# Shaping a nanobody against an RTX toxin-activating lysine-acyltransferase

The target is an RTX toxin-activating lysine-acyltransferase from Azospirillaceae: MPGRPQLTLAGALGEVVWLMMQSPGHRHLFLADLEWLVMPAMMLGQFRTFRSGDQIAGLALWAIVSEEVEKRLTAGVIRLAPAEWKSGDRLWLVELVAPFGGVDAMIEDLKTTVFHDKTFKIRLTGADGRSVVTDVAGAGTGD

The starting nanobody, numbered sequentially rather than by an antibody scheme: DVQLQASGGGSVQAGGSLRLSCVASQNVSDFDILGWYRQVPGSQRERVALIKDGKTYYAGSVEGRFTISRDNAKNSIYLQMNNLKPEDSAVYYCRADGFTVYWGQGTQVTVSS

In silico complex, binder last:
Amino acid sequence: MPGRPQLTLAGALGEVVWLMMQSPGHRHLFLADLEWLVMPAMMLGQFRTFRSGDQIAGLALWAIVSEEVEKRLTAGVIRLAPAEWKSGDRLWLVELVAPFGGVDAMIEDLKTTVFHDKTFKIRLTGADGRSVVTDVAGAGTGD
Amino acid sequence: DVQLQASGGGSVQAGGSLRLSCVASQNVSDFDILGWYRQVPGSQRERVALIKDGKTYYAGSVEGRFTISRDNAKNSIYLQMNNLKPEDSAVYYCRADGFTVYWGQGTQVTVSS
Repeated sequence: MPGRPQLTLAGALGEVVWLMMQSPGHRHLFLADLEWLVMPAMMLGQFRTFRSGDQIAGLALWAIVSEEVEKRLTAGVIRLAPAEWKSGDRLWLVELVAPFGGVDAMIEDLKTTVFHDKTFKIRLTGADGRSVVTDVAGAGTGD
Repeated sequence: DVQLQASGGGSVQAGGSLRLSCVASQNVSDFDILGWYRQVPGSQRERVALIKDGKTYYAGSVEGRFTISRDNAKNSIYLQMNNLKPEDSAVYYCRADGFTVYWGQGTQVTVSS
């Protein structure tokens, strides 16, 4: 495997946990929930943290799934087995944590870098509580 | 932590060339993505060039004129800018992505007509 920058996985996890504690949607998760929601993506390097100054301000987690797994995600199943996070070629932005705002800026950044040549899916929840799976094209896909 | 030092900016007449350099404080091979972005005051940073998975990608406005490259032995990322135009004037930032996103401090490029 190519080398990673010196920020350790444990150090990154510490920042991620702190960030999630600031998020109303995530702060009530059990420690054990990290095993299925966070750790598989982080072990695969399928995540990016974003900073405001020296402080973590955002987290993106993505999965690259099989058609079978994609059907379950589309149906609203949110829990993936660890092996399912990289099980095919269907790209999903599974989790965005931005308790201080900036979700749109994070998505735009990913569209220019990680996903620049790819289409990915994201589930967006509207003000009425309904969620919709949306296709998002990377900036370099030519559309 | 990781530091990126950008240099090589300056003033040049339209049609001229510049070569930007960015030196990283650790091996550039440790990053998944390397790139150059630029920003004009009042606008958001825009991607100019990217190295990802051994491939290079360019904004349409610079394709054919700019070349991104890296030199792992020198821990450096380069942007060769040819046939410069006034609309290329901006602050240019190098970027490297690992577990988090790292930015250089930027270097000014000014192209006069």

Every structure and binding outcome here is a computed prediction, with no experiment behind it.

## CDR1, CDR2 and the neighbouring CDR3 loop

In round 1, Ile33→Trp + Leu50→Asn is expected to weaken the complex. In the starting binder, Ile33 rests against the target's Thr113 and Val114, and Leu50 against its Thr113 and His116. The variant has no reliable placement on the target, so there are no new contacts to explain the loss. The starting design remains the current lead.

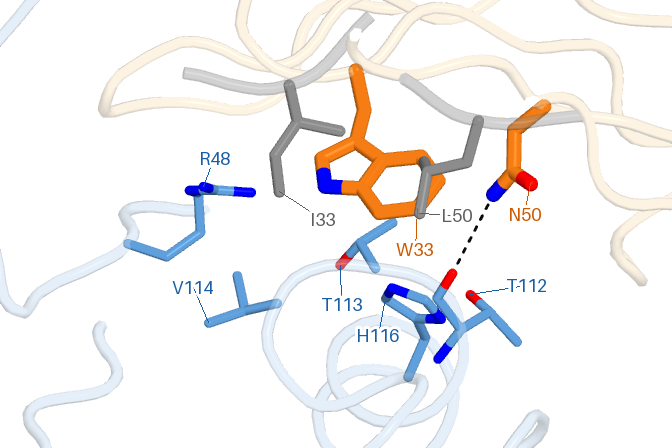
Ile33→Trp + Leu50→Asn near target Thr112, Thr113, Val114 and His116, with old side chains in gray, new ones in orange and target residues in blue. These views use one predicted model apiece and draw its polar contacts as dashes; only those that persist from model to model count as bonds in the text.

With Ser29→Gly + Val101→Ile in round 2, predicted binding rises. Binder position 29 makes no lasting contact either way, while Ile101 lies against the target's Arg48 and Phe50, just as valine does. Its extra carbon may fill that spot better, but the credit cannot be split between the replacements. The pair becomes the current lead, despite losing hydrogen bonds from binder Tyr37 to target Thr112 and from binder Lys52 to the backbone of target Val114.

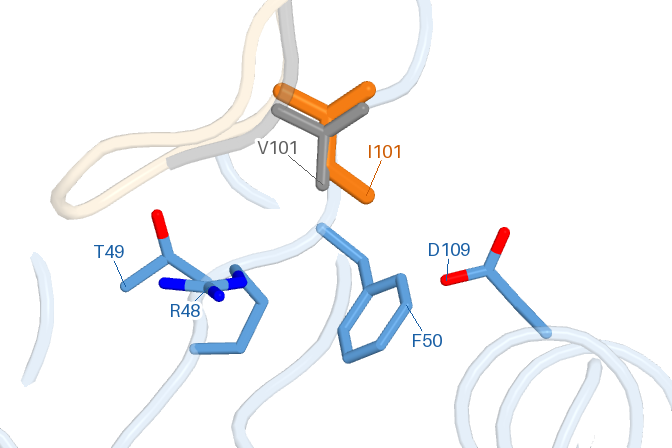
Val101→Ile beside target Arg48, Thr49, Phe50 and Asp109.

Round 3 sets Gly98→Leu against the current lead, and the computed result is positive for binding. Glycine's backbone hydrogen bond to target Arg48 disappears, and leucine only grazes that residue. The binder's Asp97 now leans on Arg48, but a few packing contacts elsewhere are lost. The contacts do not readily explain the gain; perhaps replacing a flexible glycine steadies CDR3. Leu98 is carried forward.

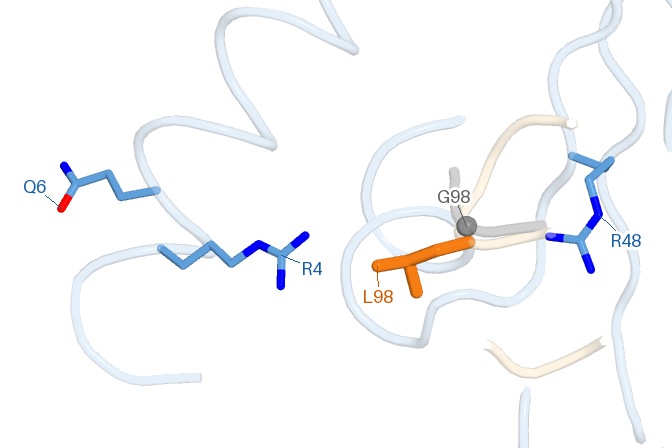
Gly98→Leu with target Arg4, Gln6 and Arg48.

Round 4 evaluates Ile33→Trp + Leu50→Asn on this updated design, and the binder is predicted to bind far more strongly than the current lead. Here both old side chains touch target Thr113. The broad ring of Trp33 spans Thr113 and His116, while the amide of Asn50 hydrogen-bonds to the backbone of target Thr112, which leucine's side chain cannot do. The pose shifts: binder Arg47 gives up its hydrogen bonds to Thr112 and His116, and binder Asp1 gains a salt bridge to target Arg51, though it also nears the like-charged Asp54.

This variant becomes the current lead. Since the same pair fares worse in round 1, its benefit appears to depend on the intervening replacements.

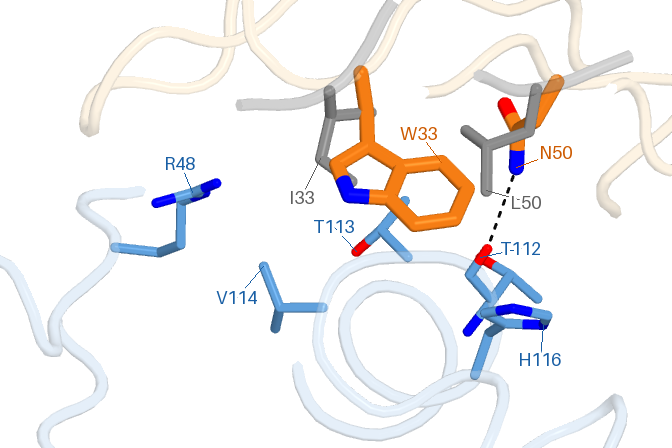
Ile33→Trp + Leu50→Asn beside target Thr112, Thr113, Val114 and His116.

## CDR3 along the target's Phe47–Arg51 strand

Round 5 brings Phe99→Gly, a large predicted regression from the current lead. The binder's Phe99 lays its ring against target Gly45 and Phe47, while its backbone hydrogen-bonds to that of Thr49. Glycine keeps the backbone bond but loses the ring's contacts, and binder Ile101 slips off target Arg48. Backbone pairing alone seems insufficient here, so Phe99 stays.

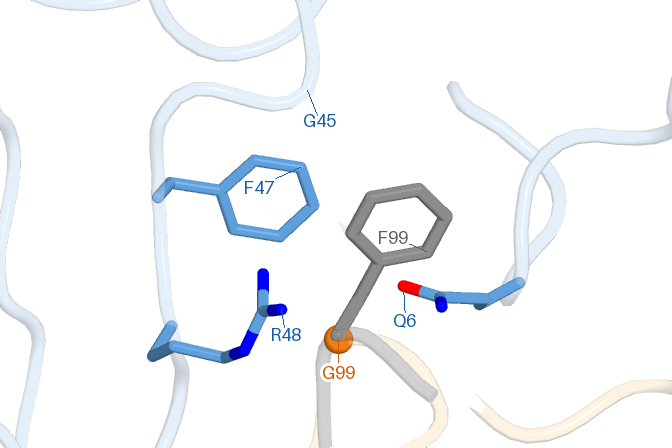
Phe99→Gly near target Gly45, Phe47 and Arg48.

For Tyr102→Glu in round 6, predicted affinity declines steeply. The binder's Tyr102 rests on target Arg51, and the glutamate variant finds no dependable pose. A negative charge might look like a natural partner for arginine, but the ring's flat surface probably matters more, and nearby target Asp54 may repel an acid. Tyrosine is kept.

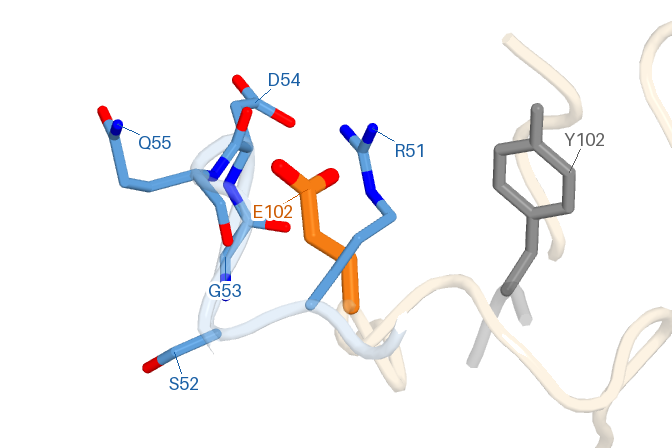
Tyr102→Glu, overlaid on the earlier design's pose, with target Arg51, Ser52 and Asp54.

In round 7, Ile101→Val is expected to leave the complex about as strong as before. Valine keeps the backbone hydrogen bond to target Thr49 and the contact with Phe50, but no longer reaches Arg48. The salt bridge between binder Asp1 and target Arg51 also goes. Neither lost contact looks essential, which is a caution against crediting isoleucine for round 2. The current lead keeps Ile101.

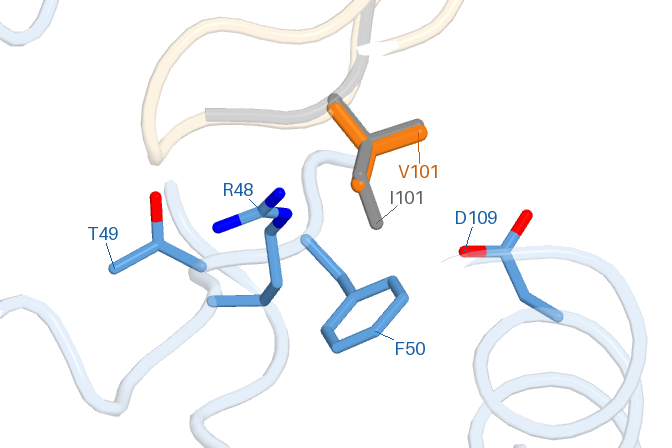
Ile101→Val beside target Arg48, Thr49 and Phe50.

With Asp30→Glu + Ile101→Phe in round 8, modelled binding drops sharply. The binder's Asp30 touches target Arg4, whereas the longer glutamate makes no lasting contact. Phe101 still meets target Arg48 and Phe50 and extends to Asp109, but loses the backbone bond to Thr49, even as neighbouring binder Thr100 gains contacts with that residue. The bulky ring may push the backbones out of alignment, though the replacement at position 30 could equally be responsible. Neither is kept.

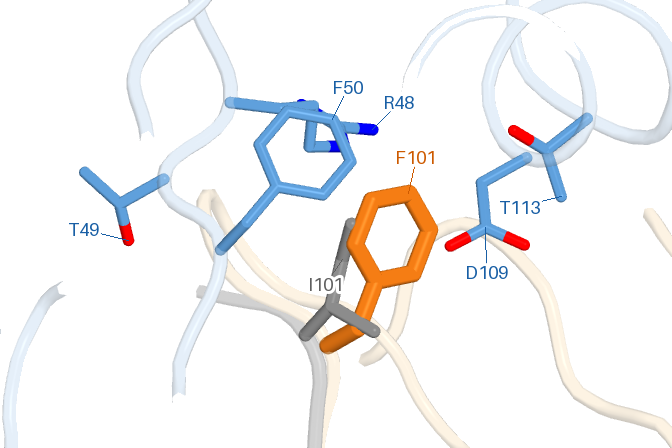
Ile101→Phe among target Arg48, Thr49, Phe50 and Asp109.

Round 9 compares Phe99→Tyr + Ile101→Val with the current lead, and the computed outcome is essentially flat. Tyr99 preserves the packing on target Gly45 and Phe47 and the backbone bond to Thr49. Val101 behaves as in round 7, and binder Trp33 picks up a contact with target Val114. The site seems to accept an added hydroxyl on the ring without rewarding it. The current lead stands.

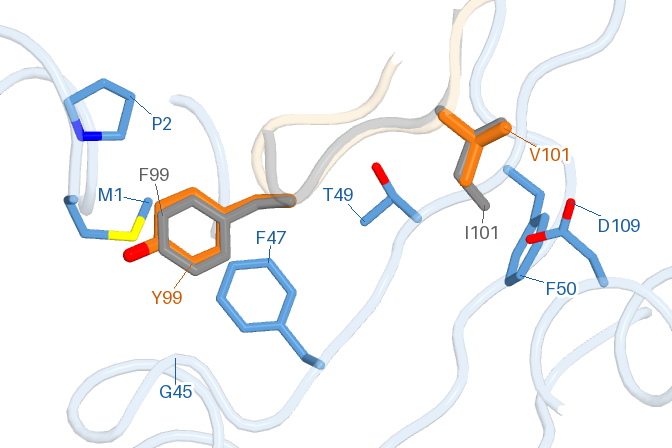
Phe99→Tyr + Ile101→Val with target Gly45, Phe47, Thr49 and Phe50.

## Across the strand and the Asp109–His116 patch

Round 10 evaluates Asn50→Leu + Phe99→His, and this binder is predicted to bind far more weakly than the current lead. No trustworthy pose emerges. Leucine's side chain cannot reproduce Asn50's hydrogen bond to the backbone of target Thr112, and histidine offers target Phe47 a smaller, more polar ring. Either change could account for the loss, and both are dropped.

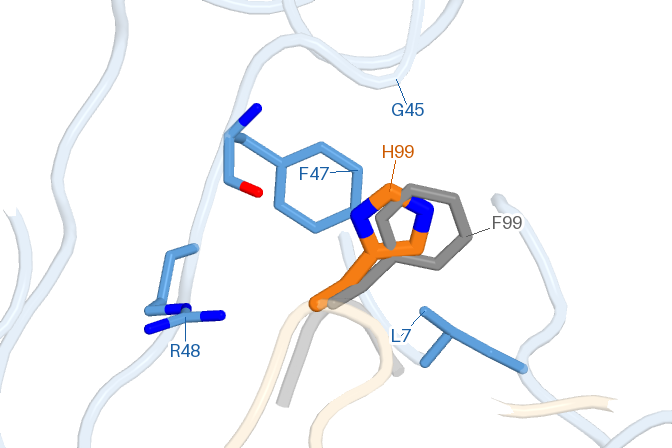
Phe99→His near target Leu7, Gly45 and Phe47.

Round 11 brings Tyr57→Phe + Arg95→Lys, a major predicted step down from the current lead. Binder Tyr57 sits against target His116, and binder Arg95 forms a salt bridge with target Asp109. Both replacements look conservative, yet the variant cannot be placed with confidence. Lysine keeps the charge but lacks arginine's reach and forked hydrogen-bonding head, while phenylalanine lacks tyrosine's hydroxyl. This round cannot tell which matters, and neither is adopted.

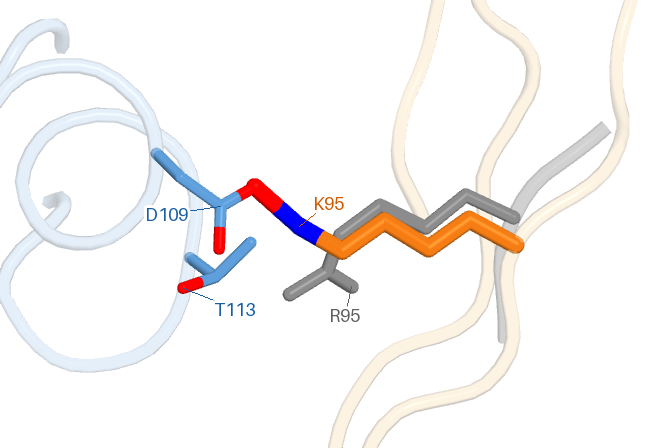
Arg95→Lys beside target Asp109 and Thr113.

For Trp33→Gln + Phe99→Asp in round 12, computed affinity falls far below the current lead's, and the pose is unresolved. The binder loses the ring that covers target Thr113 and His116 along with the one on Gly45 and Phe47. Smaller polar side chains probably cannot supply that packing, and an acid is an unlikely partner for phenylalanine, although the individual costs are unknown. The aromatic residues stay.

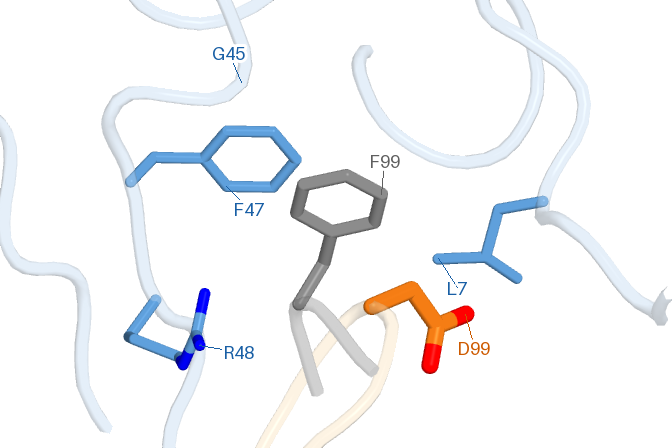
Phe99→Asp, overlaid on the earlier design's pose, with target Leu7, Gly45 and Phe47.

In round 13, Gln26→Tyr + Trp33→Leu is expected to weaken the complex greatly. Tyr26 adds target Arg4 to glutamine's contact with Pro5, but Leu33 touches only Thr113 and misses His116. The pose shifts, binder Asp1 and Tyr37 lose their polar links to the target, and binder Lys52 moves against target Thr113 and Val114, close to the like-charged Lys118. Leucine may be too small to hold the previous arrangement, though Tyr26 could also disturb it. The pair is discarded.

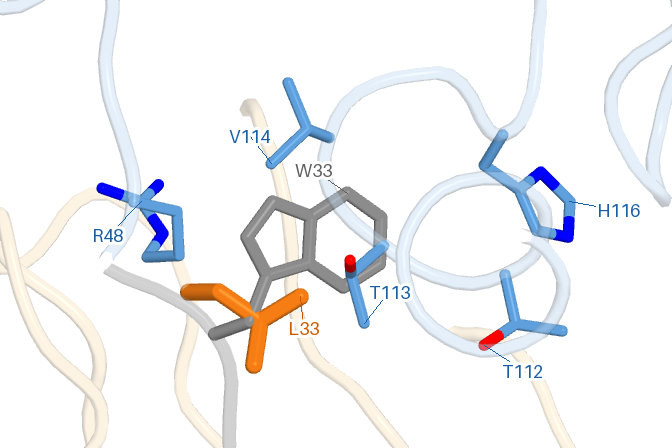
Trp33→Leu beside target Thr113, Val114 and His116.

## Around the target's Arg4, Arg48 and Asp109

With Asp30→His + Ile101→Val in round 14, predicted binding plunges and no clear pose remains. Valine alone makes little difference in round 7, so suspicion falls on His30. The binder's Asp30 lies against target Arg4, and histidine removes a negative charge from beside that positive side chain. Charge may not be the whole story, since the round 8 variant carrying glutamate also fares poorly. Asp30 is retained.

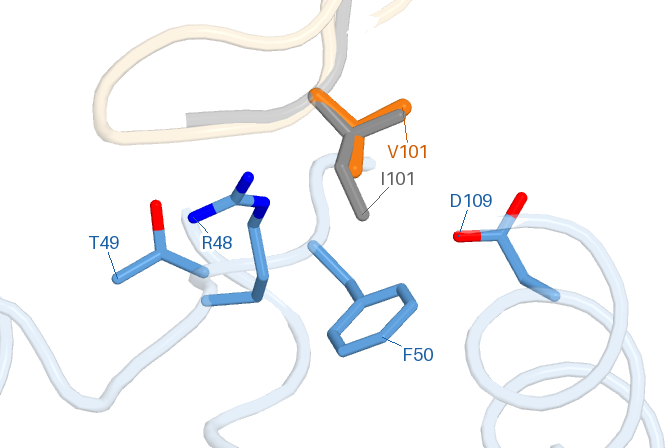
Ile101→Val, overlaid on the earlier design's pose, with target Arg48, Thr49 and Phe50.

Round 15 sets Asn50→Ser + Asp97→Leu against the current lead, and the computed result is strongly negative for binding. The variant has no convincing placement. Binder Asp97 both packs against target Arg48 and forms a salt bridge with it, a bond that leucine cannot make. Serine may also be too short to reach the backbone of target Thr112 as Asn50 does. The two effects cannot be separated, and the current lead is unchanged.

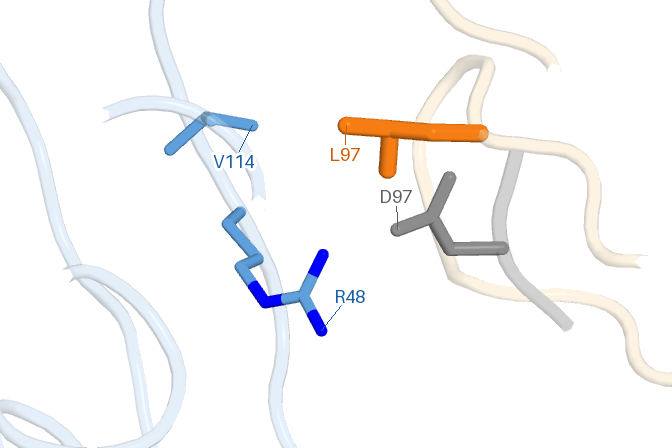
Asp97→Leu with target Arg48 and Val114.

Round 16 evaluates Leu98→Asp, and this binder is predicted to bind about as strongly as the current lead. In the lead's present pose, Leu98 rests on target Pro5. Aspartate trades that for a salt bridge to target Arg4 and a backbone hydrogen bond to Arg48, while binder Gln26 loses touch with Pro5. The exchange appears to balance out, suggesting that round 3's gain does not require a greasy side chain. Leu98 stays.

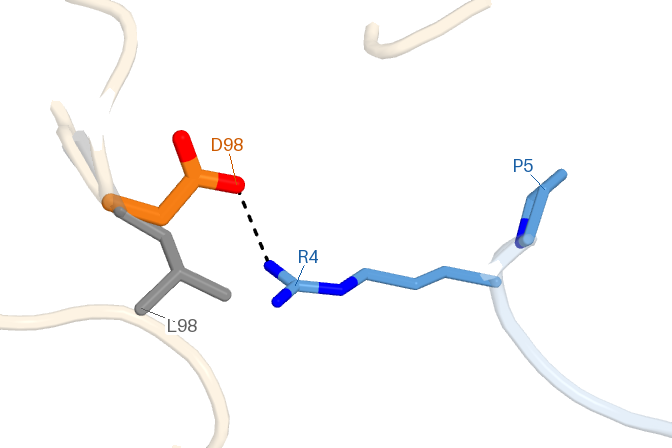
Leu98→Asp beside target Arg4 and Pro5.

Round 17 brings Arg95→Val, a large predicted regression from the current lead. Short, uncharged valine cannot replace the salt bridge to target Asp109, and the binder no longer has a credible pose. This replacement comes alone, so it shows the model's dependence on Arg95 more directly than round 11 does. Arginine is kept.

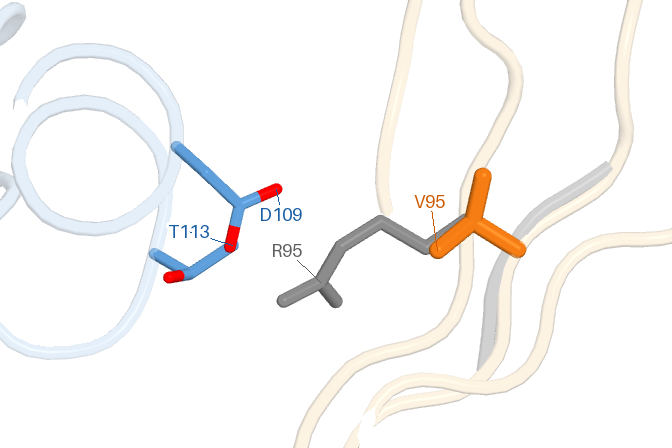
Arg95→Val, overlaid on the earlier design's pose, with target Asp109 and Thr113.

## What this target wants from a binder

The best design is the one from round 4, carrying Ser29→Gly + Ile33→Trp + Leu50→Asn + Gly98→Leu + Val101→Ile. Its interface is modelled with confidence, and it is predicted to bind far better than the start.

Its sequence: DVQLQASGGGSVQAGGSLRLSCVASQNVGDFDWLGWYRQVPGSQRERVANIKDGKTYYAGSVEGRFTISRDNAKNSIYLQMNNLKPEDSAVYYCRADLFTIYWGQGTQVTVSS

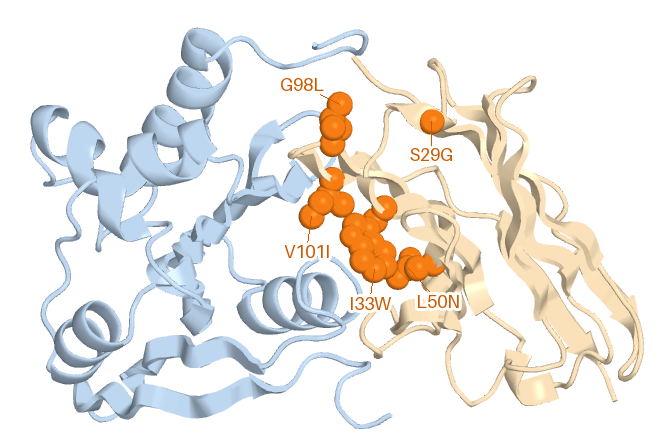
The whole final complex, with the target in pale blue, the binder in pale orange and side chains that differ from the start as orange spheres.

The predictions favor a CDR3 that pairs its backbone with target Thr49 and presents suitable side chains along that strand. That means Phe or Tyr at binder position 99 for target Gly45 and Phe47, Ile or Val at 101 for Phe50, and Tyr102 against Arg51. Position 98 is more forgiving: leucine outperforms glycine, and aspartate does about as well as leucine.

Among charged residues, the clearest predicted need is binder Arg95 opposite target Asp109. Binder Asp30 beside target Arg4 and Asp97 beside Arg48 also look worth keeping, though that evidence comes from paired replacements. On the target's Thr112–His116 patch, the predictions favor binder Trp33 and Asn50 together, once the replacements from rounds 2 and 3 are in place. Binder Tyr57 also packs there but is never tested alone.

The predictions argue against stripping the ring from binder position 99, putting glutamate at 102, or shrinking 95 to valine. With less certainty, they also discourage a bulky ring at 101, smaller residues in place of Trp33, and losing the amide of Asn50.